Mutational series of a minibinder against a YdhG-like domain-containing protein

The target was a YdhG-like domain-containing protein from Hyphomonadaceae.

Target sequence: MTVVEPVANVSQSRVERYISTLDDPQRKAESEALLALFARVTDLPAMIWGTHKVGYGRYAYTMDGGRSSEFMIAGFEPAKKHVIVYLSPDFEEFTAPLEILGKHEKGKSCIFIKALKDVNLAALEEMVRLGMASTEKNYKTSES

Starting binder sequence: SLSEELEAYIELARAFESDDPEEFERVLNEFLQAAEELYDIVDKEGTPEDFDLFREFERAVYDLEIEYAKLLQ

Backbone model:
Amino acid sequence: MTVVEPVANVSQSRVERYISTLDDPQRKAESEALLALFARVTDLPAMIWGTHKVGYGRYAYTMDGGRSSEFMIAGFEPAKKHVIVYLSPDFEEFTAPLEILGKHEKGKSCIFIKALKDVNLAALEEMVRLGMASTEKNYKTSES
Amino acid sequence: SLSEELEAYIELARAFESDDPEEFERVLNEFLQAAEELYDIVDKEGTPEDFDLFREFERAVYDLEIEYAKLLQ
């Protein structure tokens, strides 16, 4: 059986359908809150990246060897242990909002949150806003 | 380790090239299946580094999907 699907798919109904499949009521509610947060902050349509990510915007970058590629600018993933928030590909200047964000773990370009109730949503919104602005300044971007 | 396995898959996906649509489809499907299997492990027990590496693997597979679409034109 051939399984070749687009990694990113711009469709509100597919994003909503994905969120509806989540078994954990907490993760589902958190995902709905993040859908609203990202829509408010980015004013961009949501899209599915891969099978487990909800993403906003696109940026282009050059790989080794000169090949161009692209990915979502920002988004989230409702994983089993965490909700993962993906921010700016160059995650450098979030020190101030990170100090007041609340409980989280930091990856290279993402934030791991066990429970959204334990974080300062205003700080998270500011981080998303800063990441969007930084990416638009430093990369070629598009809305979808 | 999981991180070493992810790094190996990233390298394989970035290096793969083919002019043969049947070979390309077969290999791409293998990467897609590996991505599903690796995600289950990363989702269950992955560190932040593992999630970052898995995202890089997904990007590499996405690039292959684009190249496959070009090959079919």

All structures, and all judgments of whether a mutation helped, harmed or maintained binding, were computed rather than measured.

1. The starting binder served as the baseline, and D43I replaced an acidic side chain in its helix 2 with a branched hydrophobic one. Asp43 had no assignable contacts, because the baseline could not be placed reliably on the target. The mutation was predicted to weaken binding and was dropped. The candidate's placement was also uncertain, leaving the loss unexplained.

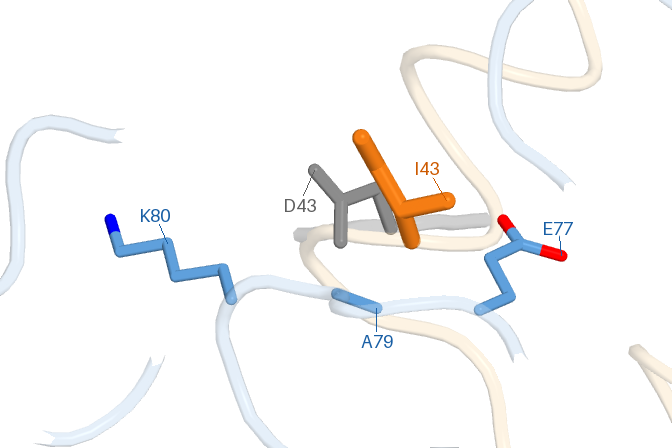
Close-up of D43I, with the old side chain in gray, the new one in orange, and target Glu77, Ala79 and Lys80 in blue. Throughout, dashed lines are the polar contacts of just the one model drawn; the text follows the consensus of the predictions, so the two can differ.

2. D43Q exchanged the same aspartate for a longer, neutral amide. Predicted binding was essentially unchanged, and the baseline was kept. No partners could be assigned to Gln43, but the result suggested that the negative charge was dispensable in this background.

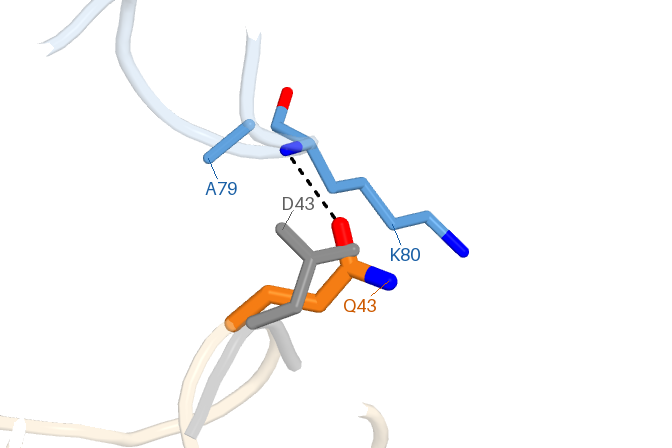
D43Q, shown with target Ala79 and Lys80.

3. D43E retained the charge of Asp43 and extended its reach by one methylene group. This candidate was predicted to bind about as well as the baseline and was not adopted. Its docking remained unresolved, although the substitutions together suggested that polar side chains suited position 43 better than isoleucine did.

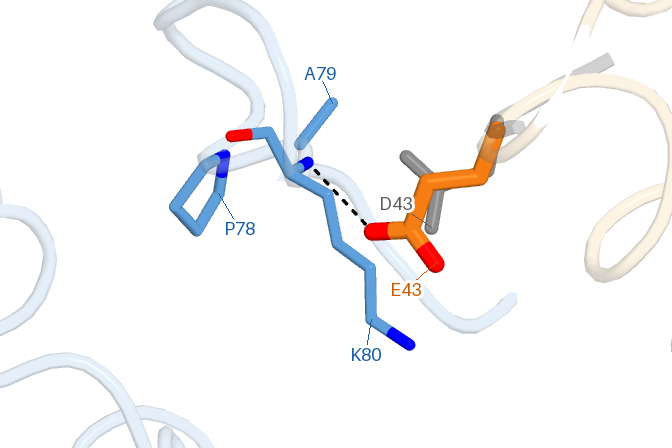
D43E, shown with target Pro78, Ala79 and Lys80.

4. E25M put a flexible, nonpolar methionine in place of Glu25, a helix 2 residue with no established partners. The mutation made little difference to predicted binding, so Glu25 stayed. The added hydrophobic surface did not produce a defined binding mode.

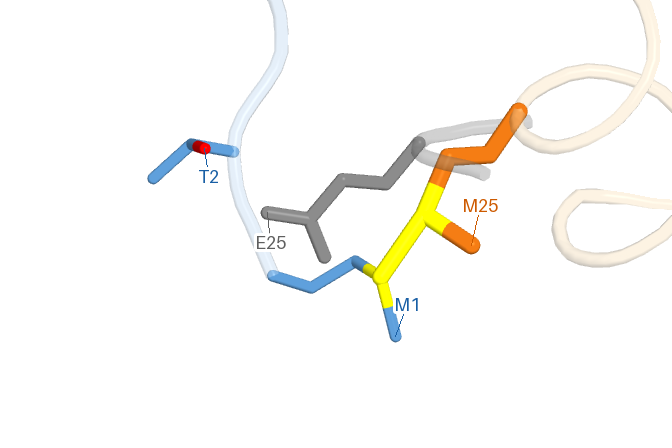
Close-up of E25M with target Met1 and Thr2.

5. L32K introduced a positive charge into helix 2 at Leu32, whose contacts were unknown. Binding was predicted to be preserved, and the baseline stood. Lys32 could not be located against the target, but its tolerance implied that the leucine had contributed little.

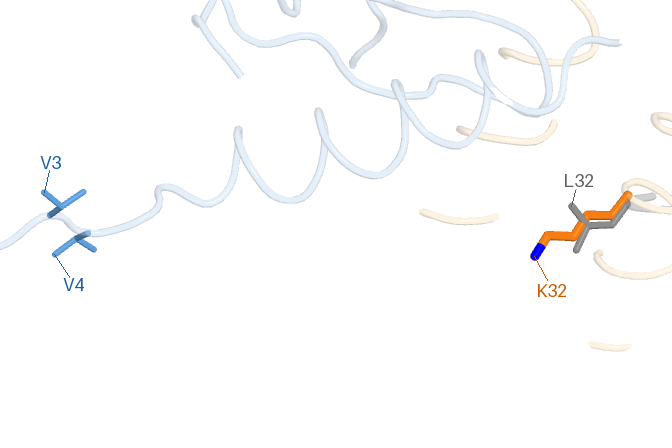
L32K, drawn with target Val3 and Val4.

6. N29V replaced the amide of Asn29, another helix 2 residue without assignable contacts, with a small hydrophobic group. The predicted effect was neutral, and the mutation was not retained. The complex remained too uncertain to show a role for either side chain.

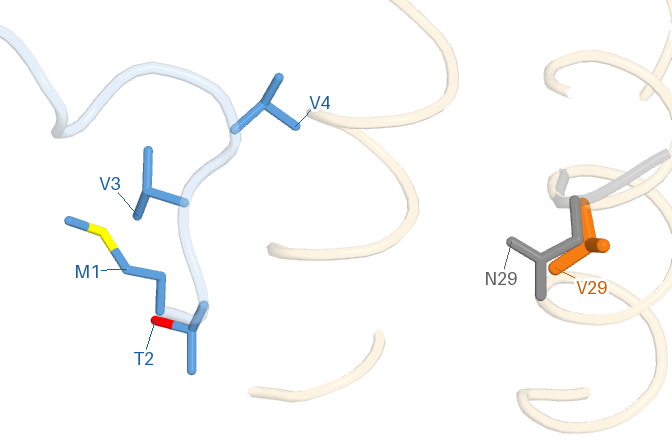
N29V, shown with target Met1, Thr2, Val3 and Val4.

7. In helix 3, E58D shortened Glu58, whose partners were undetermined, while keeping its carboxylate. The change was predicted to weaken binding and was discarded. No dependable contacts emerged for Asp58. With the charge conserved, shorter reach or the lower helix propensity of aspartate may have been responsible.

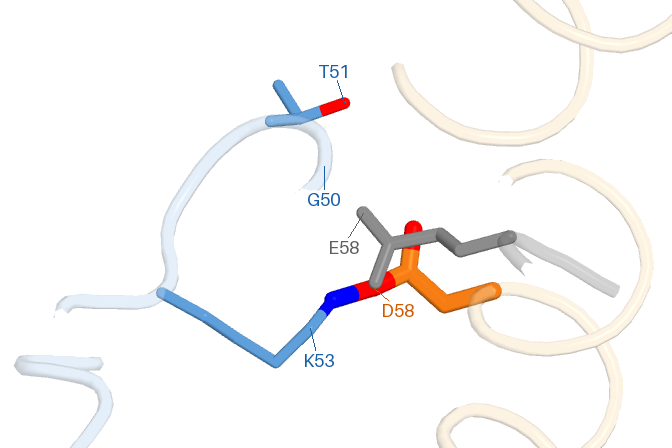
Close-up of E58D with target Gly50, Thr51 and Lys53.

8. E25T substituted a small, branched, hydroxyl-bearing residue for Glu25, which still had no known partner. Computed binding stayed level with the baseline, which was kept. The candidate had no reliable orientation, and the tolerance of both threonine and methionine suggested that this position mattered little.

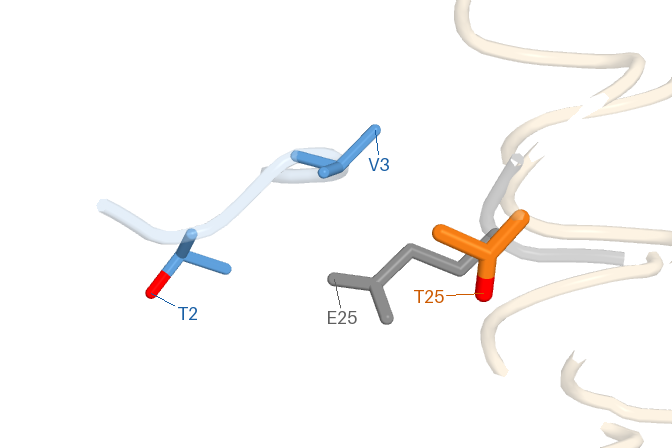
E25T, drawn with target Thr2 and Val3.

9. Y39Q and K44Q together removed an aromatic ring and a positive charge from helix 2, at positions with undefined contacts. The pair was predicted to weaken binding, and neither mutation was carried forward. The glutamines could not be positioned with confidence, and this candidate alone did not separate their effects.

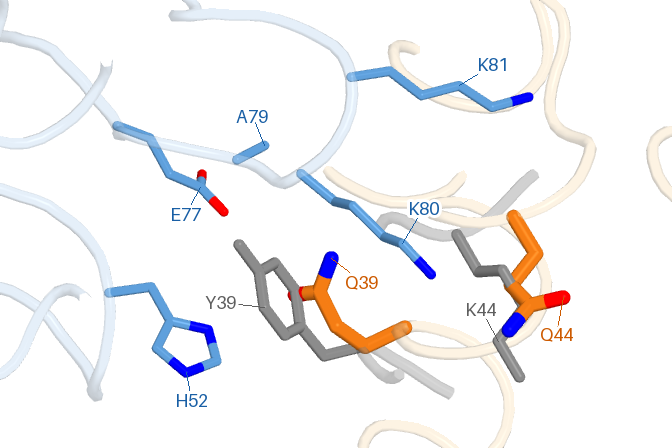
Y39Q and K44Q, shown with target His52, Glu77, Ala79, Lys80 and Lys81.

10. Y39Q was made alone, exchanging the phenol of Tyr39 for an amide while Lys44 remained. Weaker binding was again predicted, and the tyrosine was retained. Although the contacts were unresolved, this mutation was sufficient for a loss, perhaps because glutamine could not supply the ring's broad surface or reach.

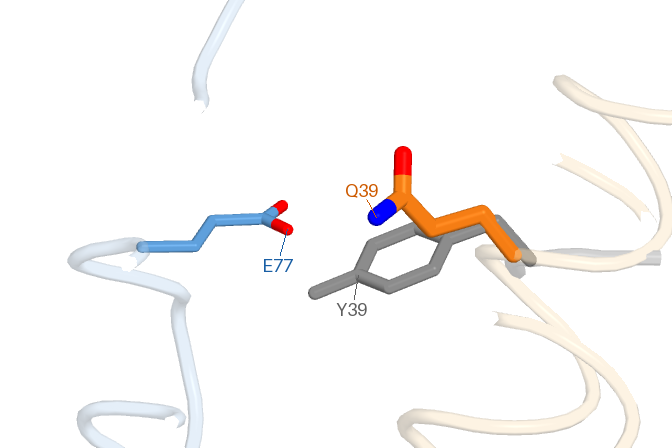
Y39Q with target Glu77, the old binder being laid onto the new pose.

11. Y62L and Y68I converted two helix 3 tyrosines, neither with established contacts, into aliphatic residues. Together they left predicted binding about where it had been, and the baseline was unchanged. The binding mode stayed ambiguous. Both mutations could have been neutral, or their effects could have cancelled.

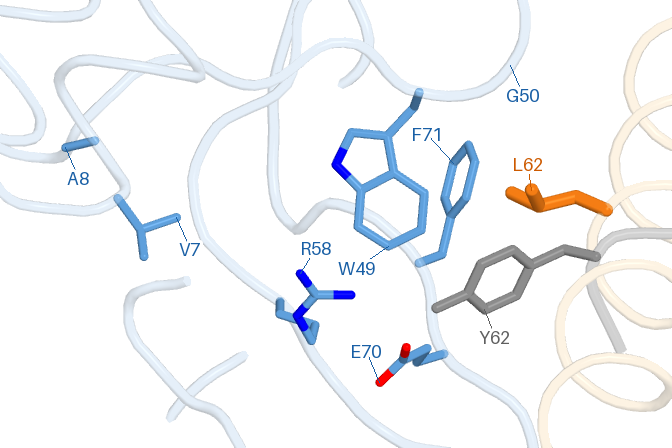
Y62L, shown with target residues including Val7, Trp49 and Phe71.

12. D52T replaced Asp52 of helix 3, whose partners were unknown, with an uncharged, beta-branched residue. It was predicted to weaken binding and was set aside. No trustworthy contacts were available to explain this, although loss of the carboxylate was a plausible cause.

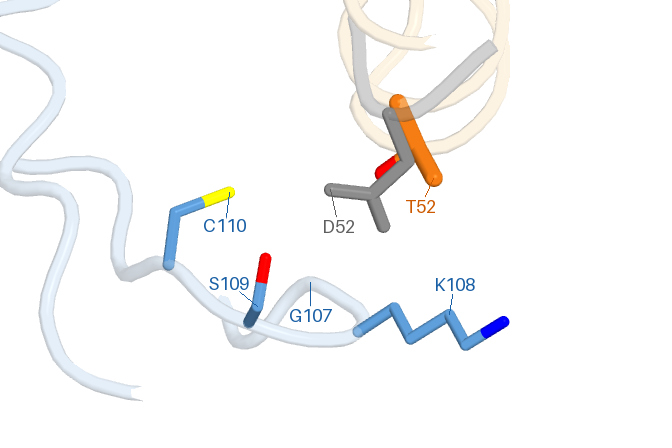
Close-up of D52T with target Gly107, Lys108, Ser109 and Cys110.

13. N29Y added an aromatic ring to helix 2, while D52A trimmed Asp52 to a methyl group; neither original residue had defined contacts. The candidate was predicted to bind more weakly than the baseline and was rejected. Its placement was unreliable. A second loss on replacing Asp52 was consistent with a useful carboxylate, but N29Y could also have contributed.

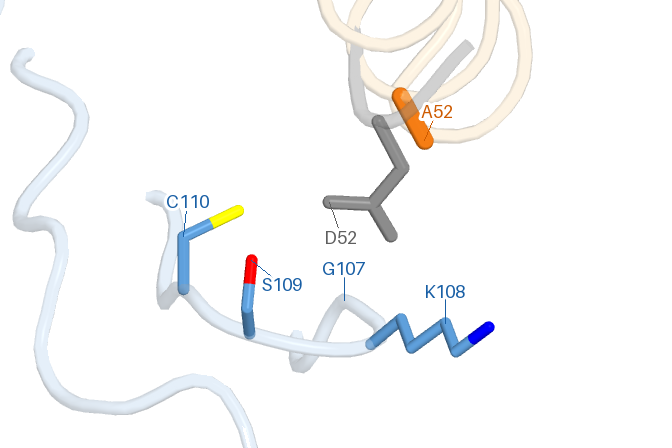
D52A, drawn with target Gly107, Lys108, Ser109 and Cys110.

14. Y39Q and D43Y in effect moved a tyrosine one turn along helix 2, between positions whose contacts were still undetermined. This combination was predicted to weaken binding, so both original residues stayed. Docking was again uncertain. Because Y39Q was unfavorable alone, the result showed only that Tyr43 did not make up for it.

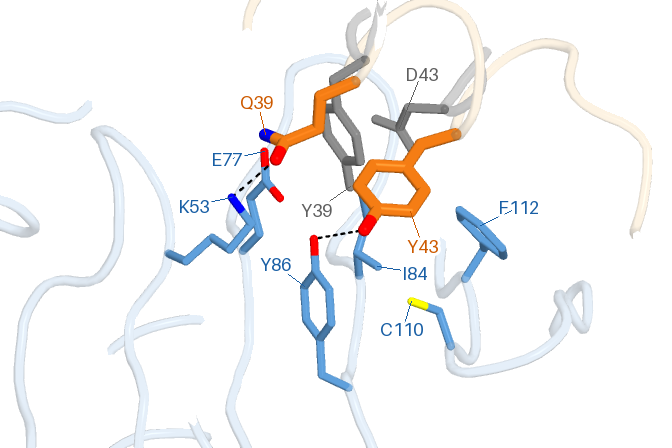
D43Y and Y39Q with target Lys53, Glu77, Ile84, Tyr86, Cys110 and Phe112, the old binder being laid onto the new pose.

15. Y62I replaced Tyr62 of helix 3, which had no assignable contacts, with a compact, beta-branched hydrocarbon. The mutation was predicted to strengthen binding, and this candidate became the baseline. The binder now adopted a well-defined position, with Ile62 resting against target Val7, Trp49 and Phe71. This hydrophobic patch probably accommodated isoleucine more readily than a long ring with a polar tip. Leucine had brought no gain in candidate 11, so the precise shape may have mattered, although the accompanying Y68I clouded that comparison.

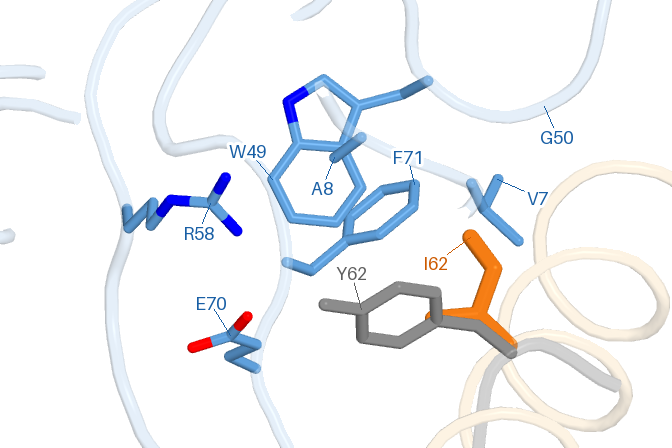
Y62I, shown with target residues including Val7, Trp49 and Phe71.

16. D63F placed an aromatic ring at the next position of helix 3. Binder Asp63 had formed hydrogen bonds with target Tyr61 and Ser69 and had lain against target Met63 and Ser69. The mutation was predicted to strengthen binding greatly and joined Y62I in the baseline. Phe63 gave up the hydrogen bonds and instead covered target Met63, Arg67, Ser68 and Ser69. Elsewhere, binder Glu17 gained a salt bridge to target Arg67, and binder Ile66 met target Glu70. Broader packing across these strands, together with no longer having to strip water from a carboxylate, probably outweighed the lost polar bonds.

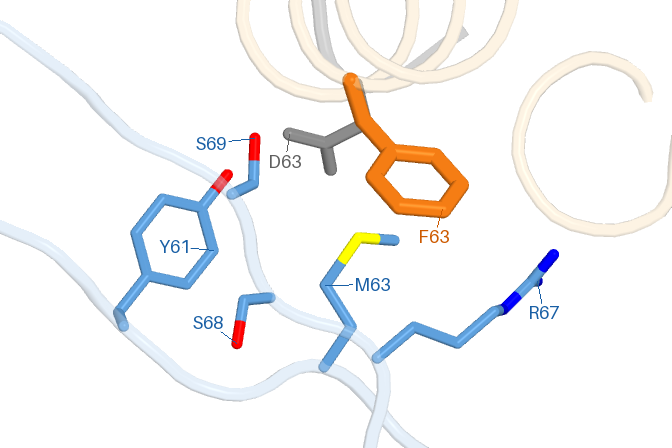
Close-up of D63F with target Tyr61, Met63, Arg67, Ser68 and Ser69.

17. Y39N substituted a short amide for Tyr39 in helix 2. In the baseline, this tyrosine leaned on target His52 and Glu77 and formed a hydrogen bond with the latter. A large loss of binding was predicted, and Tyr39 was kept. Asn39 still touched target His52 and gained a hydrogen bond to it, but no longer reached Glu77. The ring's length and surface appeared necessary to engage both residues, an interpretation that also fitted the earlier loss with glutamine.

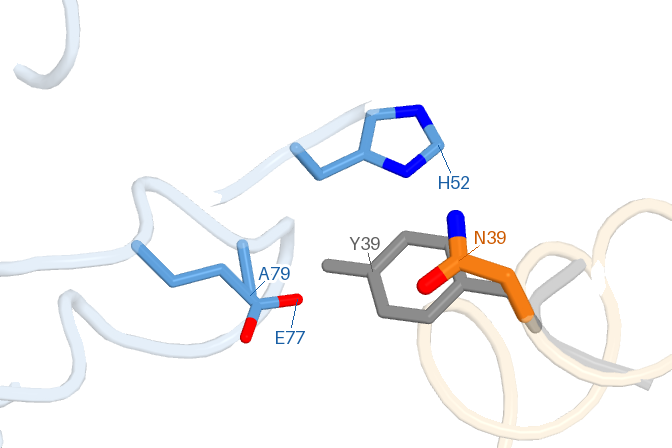
Y39N, drawn with target His52, Glu77 and Ala79.

18. R59M removed the charged head of Arg59 in helix 3 while keeping a long side chain. The arginine had made a hydrogen bond to target Tyr59 and had lain along target Tyr61 and Phe71. Predicted binding hardly changed, and the baseline retained arginine. Binder Met59 lost the hydrogen bond but preserved the packing against both rings, suggesting that this packing was the position's main contribution.

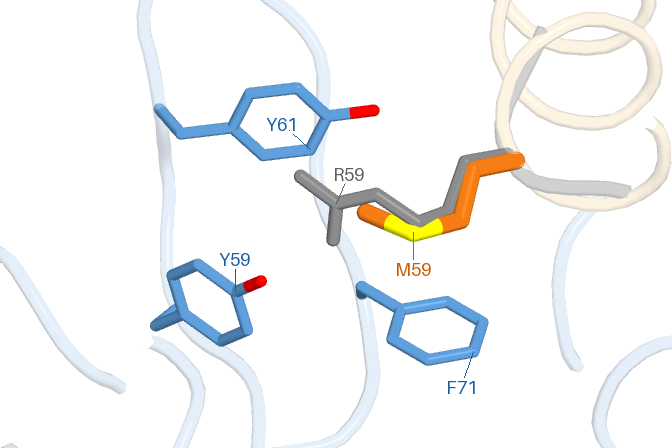
R59M, shown with target Tyr59, Tyr61 and Phe71.

19. L32W enlarged a hydrophobic residue in helix 2, and K44D reversed a charge farther along it. Leu32 had made no persistent contact with the target, whereas Lys44 had a backbone hydrogen bond to target Lys81. The pair was predicted to strengthen binding, and both mutations were adopted. Trp32 reached the target loop at Gly50 and Thr51, while Asp44 kept the backbone bond and added a salt bridge to target Lys80. The larger ring plausibly closed a gap, and an acid probably suited the lysine-bearing loop better than another lysine had. Neither mutation was tested alone, so the gain could not be apportioned.

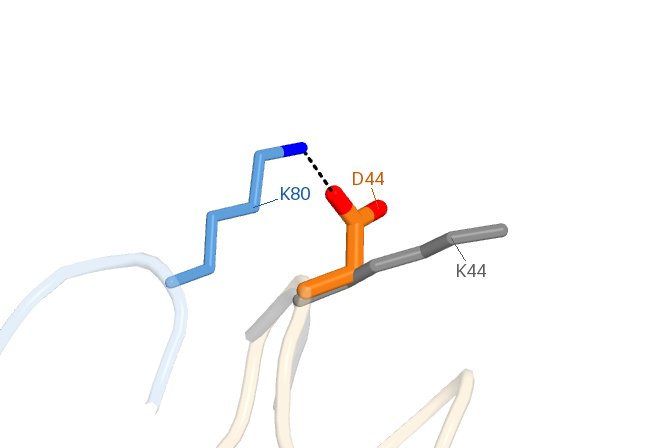
Close-up of K44D with target Lys80.

Candidate 19 was the best design overall. It carried L32W, K44D, Y62I and D63F, had a confidently modelled interface, and was predicted to bind far more strongly than the starting binder.

Final binder sequence: SLSEELEAYIELARAFESDDPEEFERVLNEFWQAAEELYDIVDDEGTPEDFDLFREFERAVIFLEIEYAKLLQ

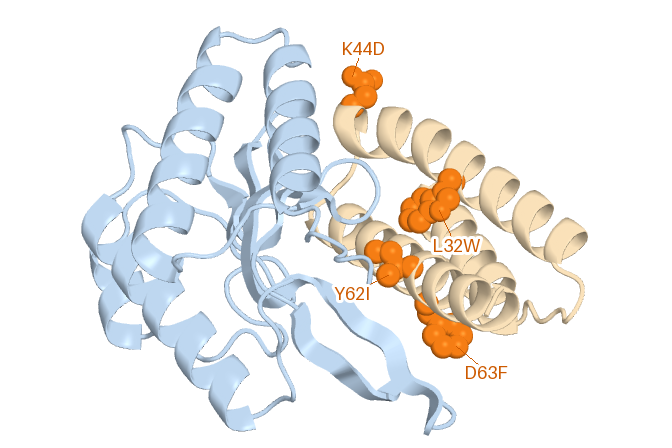
The final complex, with the target in pale blue, the binder in pale orange, and side chains that differ from the start as orange spheres.

The predictions favored a binder that engaged this target through helices 2 and 3. On helix 3, they favored a compact aliphatic residue, Ile62, against target Trp49 and Phe71, and an aromatic one, Phe63, across target Met63 and Arg67 to Ser69. Position 59 accepted either arginine or methionine against target Tyr61 and Phe71. Two acidic residues were best retained: Glu58, which bonded to target Thr51 and Lys53 in the final model, and Asp52, which bonded to the backbone of target Lys108. Binder Phe51 met target Ala79, Ile84 and Phe112, and binder Arg55 met target Lys53, Phe71 and Tyr86, although neither position was varied.

On helix 2, the predictions favored tyrosine at position 39 to span target His52 and Glu77, a polar residue at 43 beside target Ala79 and Lys80, and, as a pair, tryptophan at 32 and aspartate at 44. They argued against amides at 39, isoleucine at 43, threonine at 52, a shortened acid at 58, tyrosine at 62 and aspartate at 63.